Designing a nanobody against ribosomal protein mL53

The target is vertebrate large ribosomal subunit protein mL53: MAASAAQVVLKTVKSISVRFCPFESNVRATREFLYAVSSSRARSSNINCDVTVDVKHDKSEPVINIIFGDGDRLVMKGAHLTTGEMLSAFNSRCIAKNQKVEEGTKK

The starting binder is a 116-residue nanobody: QLQLVESGGGLVQAGGSLRLSCTASGSTSDMGWFRQGPGKEREFVAVILHGNSYLYYVDSVKGRFTISRDNAKNTLYLQMNSLKSEDTAVYYCAAVSLSDNDKSYWGKGTRVTVSS

The site on the target combines a loop carrying Pro22 and Phe23, strand residues Phe20, Val53 and Val55, and a second loop carrying His57. Beside this largely nonpolar surface lie the helical residues Arg28, Arg31, Leu34, Tyr35 and Ser38. Numbering is sequential along each chain and follows no antibody convention.

Each trial makes mutations in the template, meaning the best binder so far. All structures and binding outcomes here are computed predictions, and none has been measured.

1. Tyr54Lys/Ser104Thr changes a tyrosine that touches target Val53 and hydrogen-bonds to the backbone of target Val51, and a serine that touches target Phe23 and bonds to its backbone. The variant's affinity is estimated to be higher than the template's, so both mutations are carried forward. Binder Lys54 has no steady partner, Thr104 keeps the serine's interactions, and Tyr56 now reaches target Val53. Threonine's extra methyl group or the new tyrosine packing may help, but the mutations' effects cannot be separated.

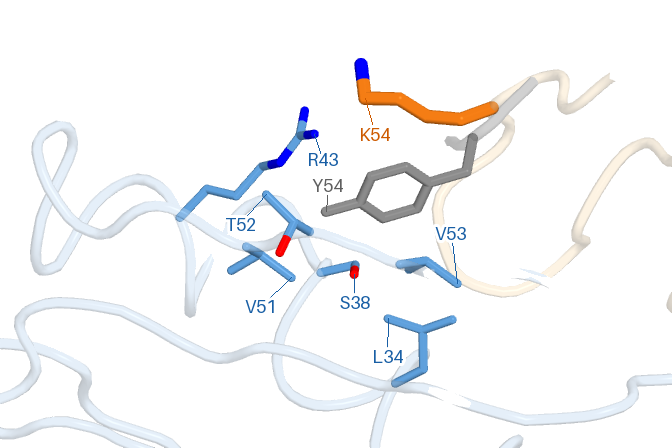
Tyr54Lys with target Val51, Thr52 and Val53, showing the old side chain in gray, the new in orange and the target's residues in blue. Dashes in these pictures mark polar contacts in a single prediction; some don't hold up in repeat predictions, and the text doesn't count them.

2. Leu49Gln/Ala94Leu alters a leucine lying against target Phe20, Pro22 and Val53 and an alanine against target Phe23. The variant is predicted to associate far less readily than the template and is set aside. No reliable bound arrangement emerges. A polar amide in a nonpolar patch, crowding at Phe23, or both could be responsible.

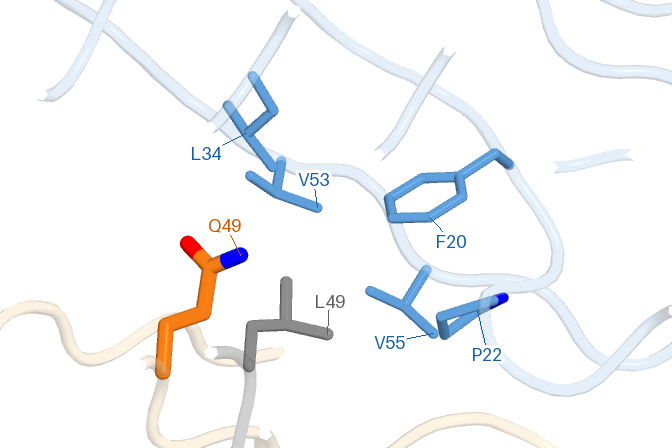
Leu49Gln beside target Phe20, Pro22 and Val53.

3. Val96Gly removes a side chain that contacts target Phe23 and Arg31. Of the two designs, the template is the better predicted binder by far. The variant cannot be placed on the target with confidence. Glycine probably leaves a gap beside the aromatic ring and may also loosen the binder's loop.

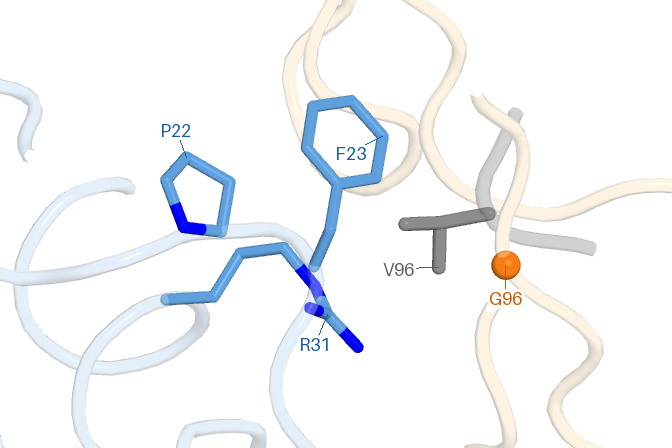
Val96Gly with target Pro22, Phe23 and Arg31.

4. Leu49Asn puts an amide where leucine meets target Phe20, Pro22 and Val53. Estimated affinity falls far below that of the template, which is retained. The binder shifts: its Asn49 meets target Tyr35, and despite some new contacts, its Phe34, Phe44 and Val47 lose target Phe23, His57 and Val55, respectively. The nonpolar patch probably offers the amide nothing to replace its hydrogen bonds with water.

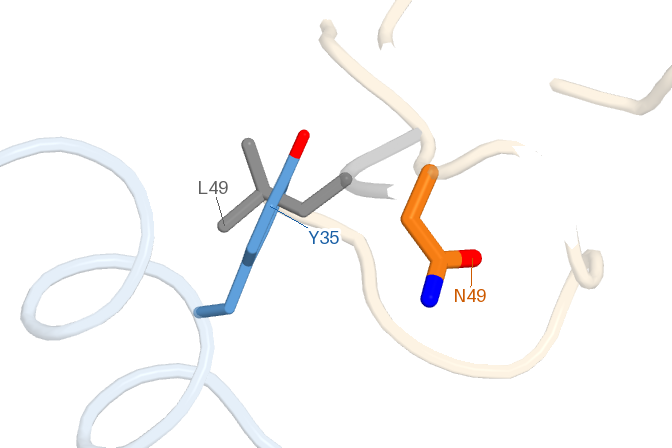
Leu49Asn and target Tyr35, with the old binder laid onto the new pose.

5. Tyr56Ser/Asp102Tyr replaces a ring resting on target Val53 and Val55, and an aspartate that touches target Arg28 and forms a salt bridge with Arg31, close to the like charge of Glu32. The variant is expected to bind less readily, so the template stays. Binder Ser56 keeps only target Val55, and binder Tyr102 only target Arg28. Lost packing and the lost salt bridge may together outweigh any relief from charge repulsion.

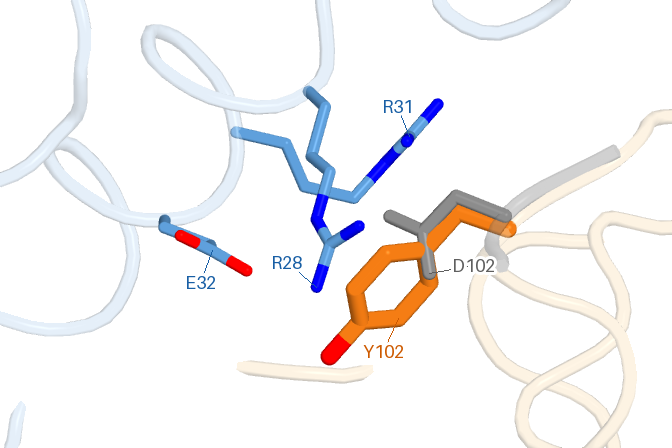
Asp102Tyr with target Arg28, Arg31 and Glu32.

6. Asp30Tyr/Thr104Leu changes an aspartate that touches target Pro22 and Phe23 and pairs with Arg31, along with the threonine bonded to the Phe23 backbone. Between template and variant, the prediction strongly favors the template. Binder Tyr30 gains a hydrogen bond to the target Pro22 backbone, but the original salt bridge and backbone bond disappear, and binder Val96 loses its packing. The larger side chains seem to repay these losses poorly, though neither can be blamed alone.

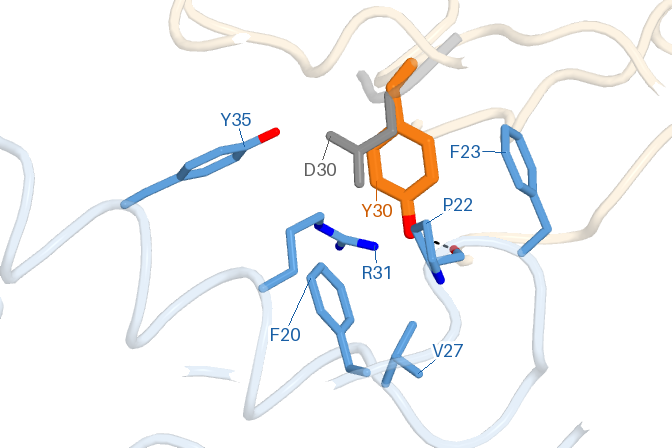
Asp30Tyr beside target Pro22, Phe23 and Arg31.

7. Ser29Leu enlarges a residue that only grazes target Arg31. The variant's affinity is estimated to be higher, and it becomes the template. Binder Leu29 now rests against Arg31, with no other contacts changing. Arginine has a hydrocarbon stem beneath its charged tip, and leucine probably covers some of that surface while leaving the salt bridges intact.

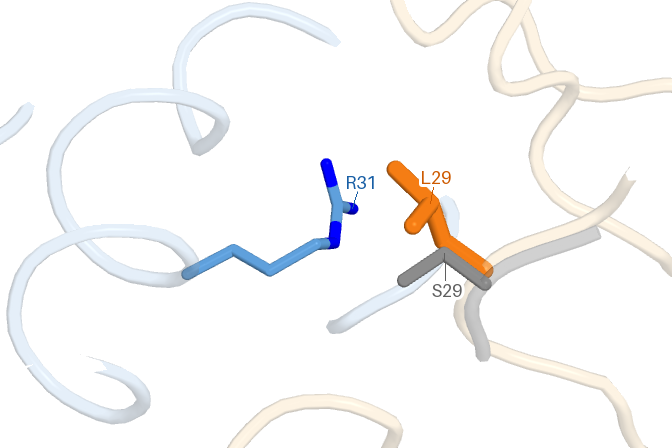
Ser29Leu next to target Arg31.

8. Gly51Val adds a branched side chain where the binder scarcely reaches target Leu34, Tyr35 and Ser38. The variant is modelled as associating less readily than the template and is dropped. The valine does contact Leu34 and Tyr35, but binder Leu29, Asp30 and Phe34 lose target Arg31, Phe23 and His57, respectively. Its bulk may be accommodated only by disturbing the fit elsewhere.

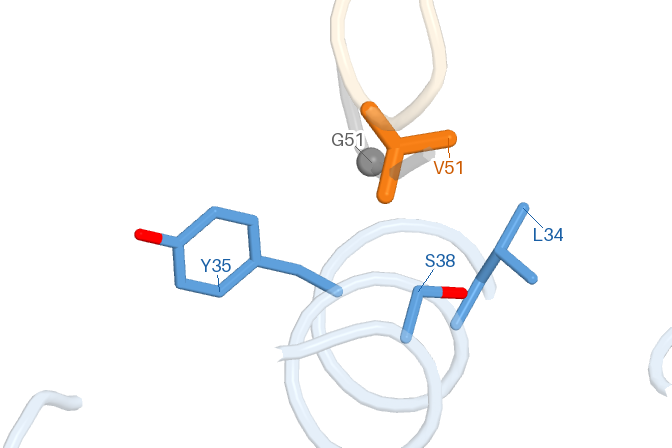
Gly51Val with target Leu34, Tyr35 and Ser38.

9. Leu49Pro/Gly51Val combines the same mutation near the target helix with replacement of the leucine on target Phe20, Pro22 and Val53. Of the two designs, the template is expected to bind much better. Binder Pro49 makes no lasting contact, and the valine touches only target Tyr35. The penalty exceeds that of valine alone, suggesting that proline adds harm by removing packing or constraining the backbone.

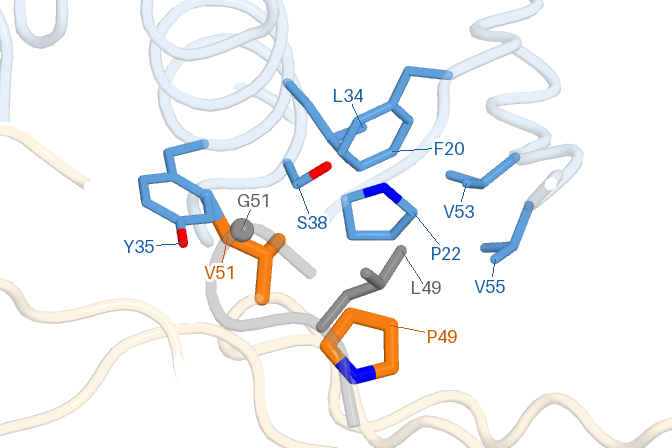
Leu49Pro/Gly51Val with target Phe20, Pro22, Tyr35 and Val53.

10. Asp30Leu/Tyr56Arg replaces an aspartate paired with target Arg31 and the tyrosine covering target Val53 and Val55. Computed affinity is far lower than the template's, and neither mutation is kept. There is no trustworthy complex to inspect. Plausible causes are the removal of a salt bridge and the placement of a charge against nonpolar valines.

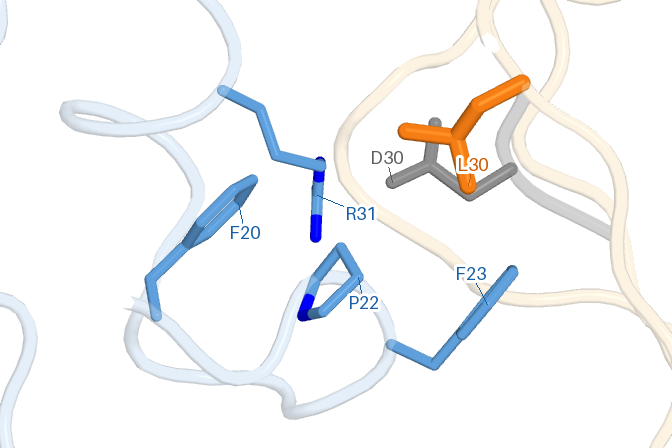
Asp30Leu beside target Pro22, Phe23 and Arg31.

11. Gly51Ala adds a methyl group to the glycine at the fringe of target Leu34, Tyr35 and Ser38. The variant is predicted to associate more readily and becomes the template. Binder Ala51 contacts Leu34 and Tyr35, as valine did, but sacrifices nothing elsewhere. The comparison suggests a shallow space that fits a methyl group better than a branched chain.

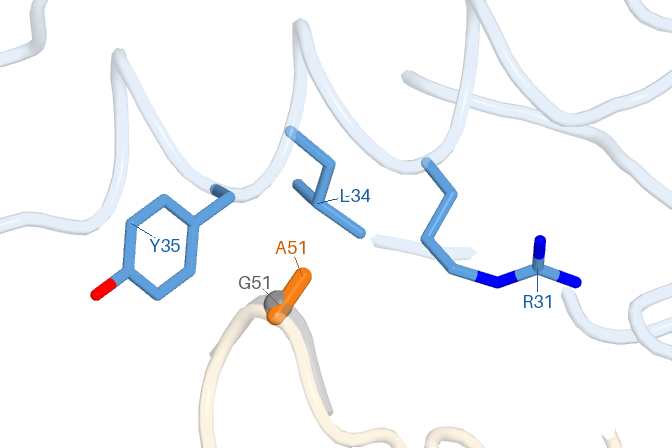
Gly51Ala with target Arg31, Leu34 and Tyr35.

12. Leu29Glu/Leu49Trp changes the leucine on target Arg31 and the leucine on target Phe20, Pro22 and Val53. The better predicted binder, by a wide margin, remains the template. The variant finds no dependable placement. Glutamate could in principle pair with arginine, but it gives up leucine's nonpolar surface, and tryptophan may be too large for its patch.

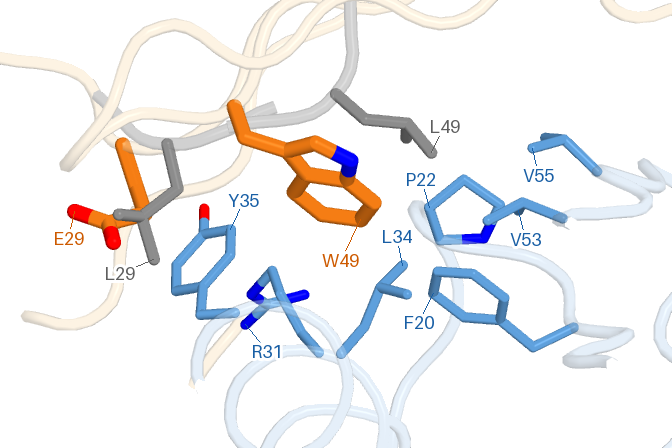
Leu29Glu/Leu49Trp with target Phe20, Pro22, Arg31 and Val53.

13. Gly32Met introduces a long side chain where the binder hardly meets target Phe23. Affinity is estimated to be far lower, so the template stands. Binder Met32 reaches the ring, but binder Asp30 loses target Pro22 and binder Phe34 loses target His57. Glycine probably leaves room that lets the target loop settle against the binder.

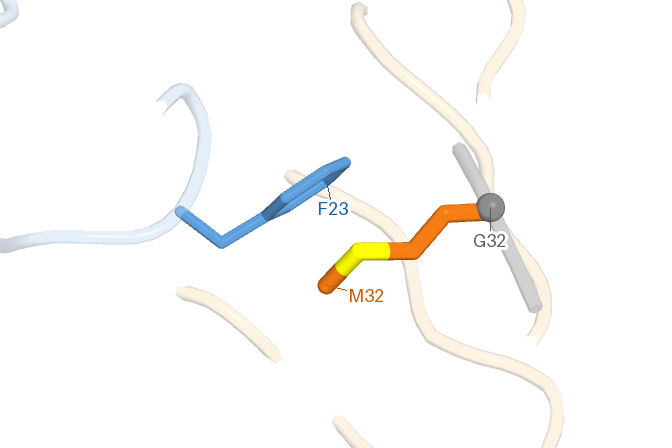
Gly32Met next to target Phe23.

14. Tyr56Phe/Val96Tyr removes the hydroxyl from the ring on target Val53 and Val55 and enlarges the valine on target Phe23 and Arg31. The variant is expected to associate far less readily and is discarded. Binder Phe56 keeps its packing, and Tyr96 adds hydrogen bonds to the backbone of target Phe23 and Glu24. However, binder Leu29, Asp30 and Phe34 all lose contacts. Crowding at position 96 is a likely cause, though the missing hydroxyl may contribute.

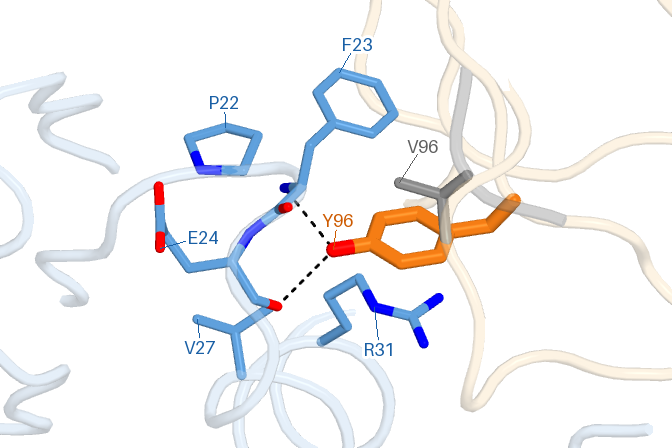
Val96Tyr with target Phe23, Glu24 and Arg31.

15. Leu49Ile moves the branch point of the side chain touching target Phe20, Pro22 and Val53. Neither design is predicted to be clearly the better binder, so the template keeps leucine. Binder Ile49 retains target Pro22 and trades Phe20 and Val53 for Val55. A branched hydrocarbon of the same size apparently finds comparable packing.

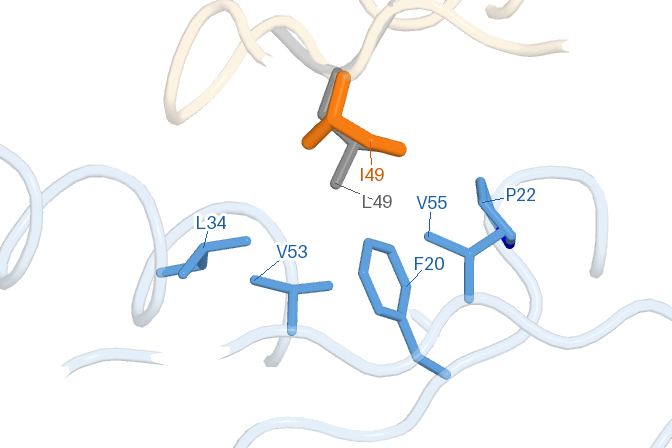
Leu49Ile with target Phe20, Pro22, Val53 and Val55.

16. Leu49Trp/Val96Trp puts large rings in place of the leucine on target Phe20, Pro22 and Val53 and the valine on target Phe23 and Arg31. Estimated affinity is far below that of the template, which stays. The bound arrangement is too uncertain to read, but overfilling either position could keep the surfaces apart.

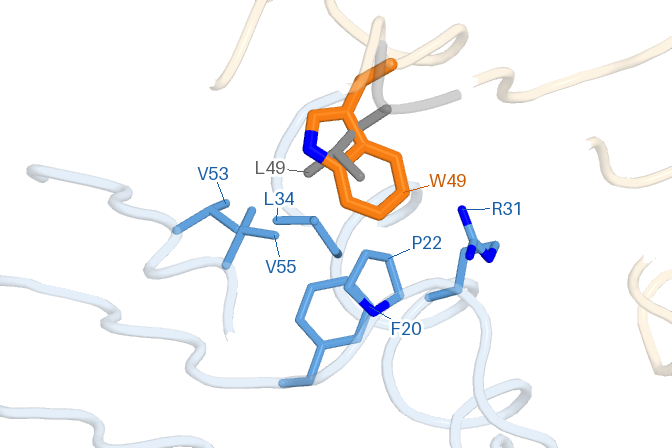
Leu49Trp beside target Phe20, Pro22 and Val53.

17. Leu49Met/Val96Leu makes smaller nonpolar changes to the same residues, which face the target's Pro22 patch and its Phe23 and Arg31. The variant is predicted to bind far less readily than the template and is not kept. No credible complex is available to explain why. Since both replacements are hydrophobic, shape probably matters at one or both positions.

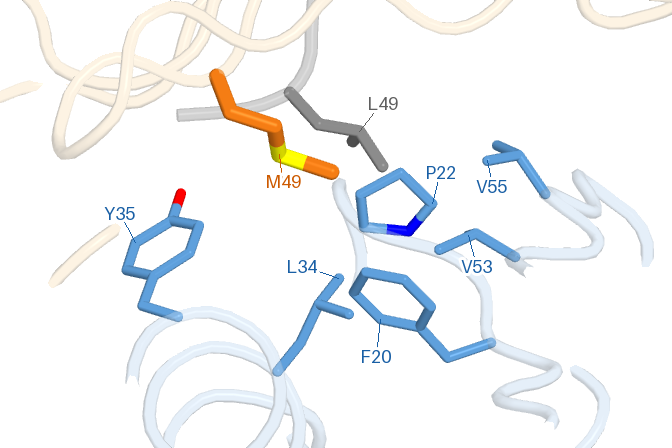
Leu49Met with target Phe20, Pro22, Val53 and Val55.

18. Leu49Ile/Asp102Ile changes the leucine on target Phe20, Pro22 and Val53 and the aspartate that touches target Arg28 and pairs with Arg31. Of the two designs, the template is the better predicted binder. Binder Ile102 still touches Arg28 but cannot form the salt bridge, and binder Asn101 loses its hydrogen bond to target Arg28. Because Leu49Ile alone is about neutral, the cost probably comes from replacing the aspartate.

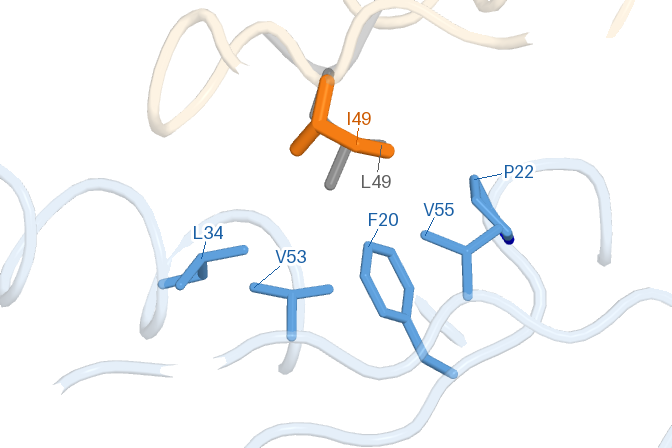
Leu49Ile beside target Pro22, Val53 and Val55.

19. Val96Met lengthens the side chain touching target Phe23 and Arg31. Affinity is estimated to be lower, and the template is retained. Binder Met96 keeps only Phe23, while binder Leu29 loses target Arg31 and binder Asp102 switches its salt bridge to target Arg28. Compact valine seems better at preserving the arrangement around Arg31.

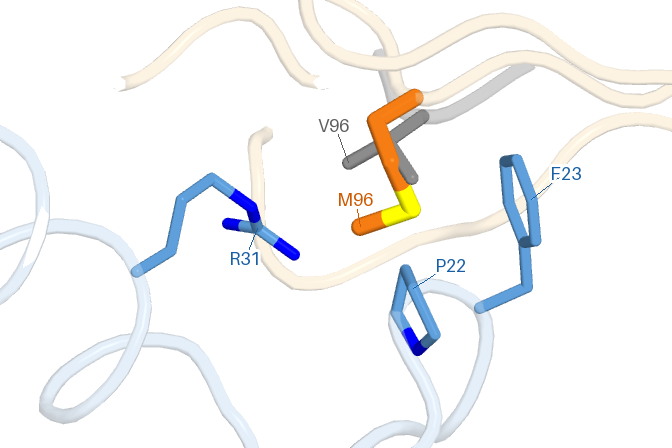
Val96Met with target Pro22, Phe23 and Arg31.

The best design overall is the template from trial 11, carrying Ser29Leu/Gly51Ala/Tyr54Lys/Ser104Thr. It is predicted to bind far better than the starting nanobody, and its interface is modelled with confidence.

Its sequence is: QLQLVESGGGLVQAGGSLRLSCTASGSTLDMGWFRQGPGKEREFVAVILHANSKLYYVDSVKGRFTISRDNAKNTLYLQMNSLKSEDTAVYYCAAVSLSDNDKTYWGKGTRVTVSS

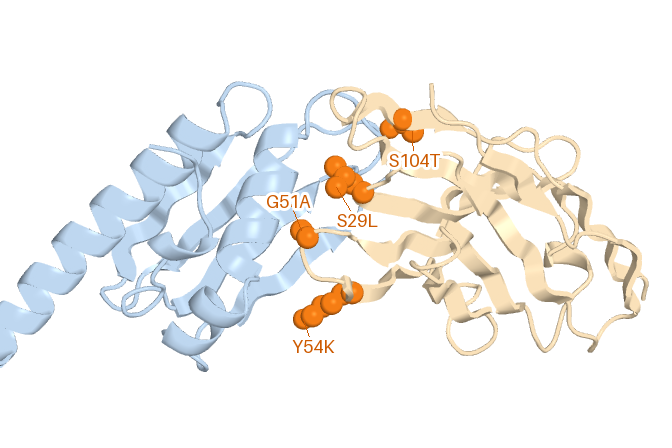
The final complex, with the target in pale blue, the binder in pale orange and side chains that differ from the start as orange spheres.

The predictions favor a binder that surrounds target Phe23 closely without crowding it. Binder Asp30, Phe34, Val47, Ala94, Val96 and Thr104 all touch this residue, with Thr104 also bonding to its backbone and Gly32 apparently leaving it room. Valine is preferred at binder position 96, where variants with either smaller or larger residues fare worse.

On the target's strands, the predictions favor leucine or isoleucine at binder position 49, with Tyr56 lying across target Val53 and Val55 and binder Phe44 meeting target Val55 and His57. Along the helix, they favor binder Asp30 and Asp102 as charge partners for target Arg31, binder Leu29 against that same arginine, and a small alanine at binder position 51 against target Leu34 and Tyr35.

They disfavor polar residues or proline at binder position 49, loss of the acidic partners of target Arg31, and excess bulk at binder positions 32, 51 and 96. An added contact is most likely to improve predicted binding when the surrounding contacts survive it.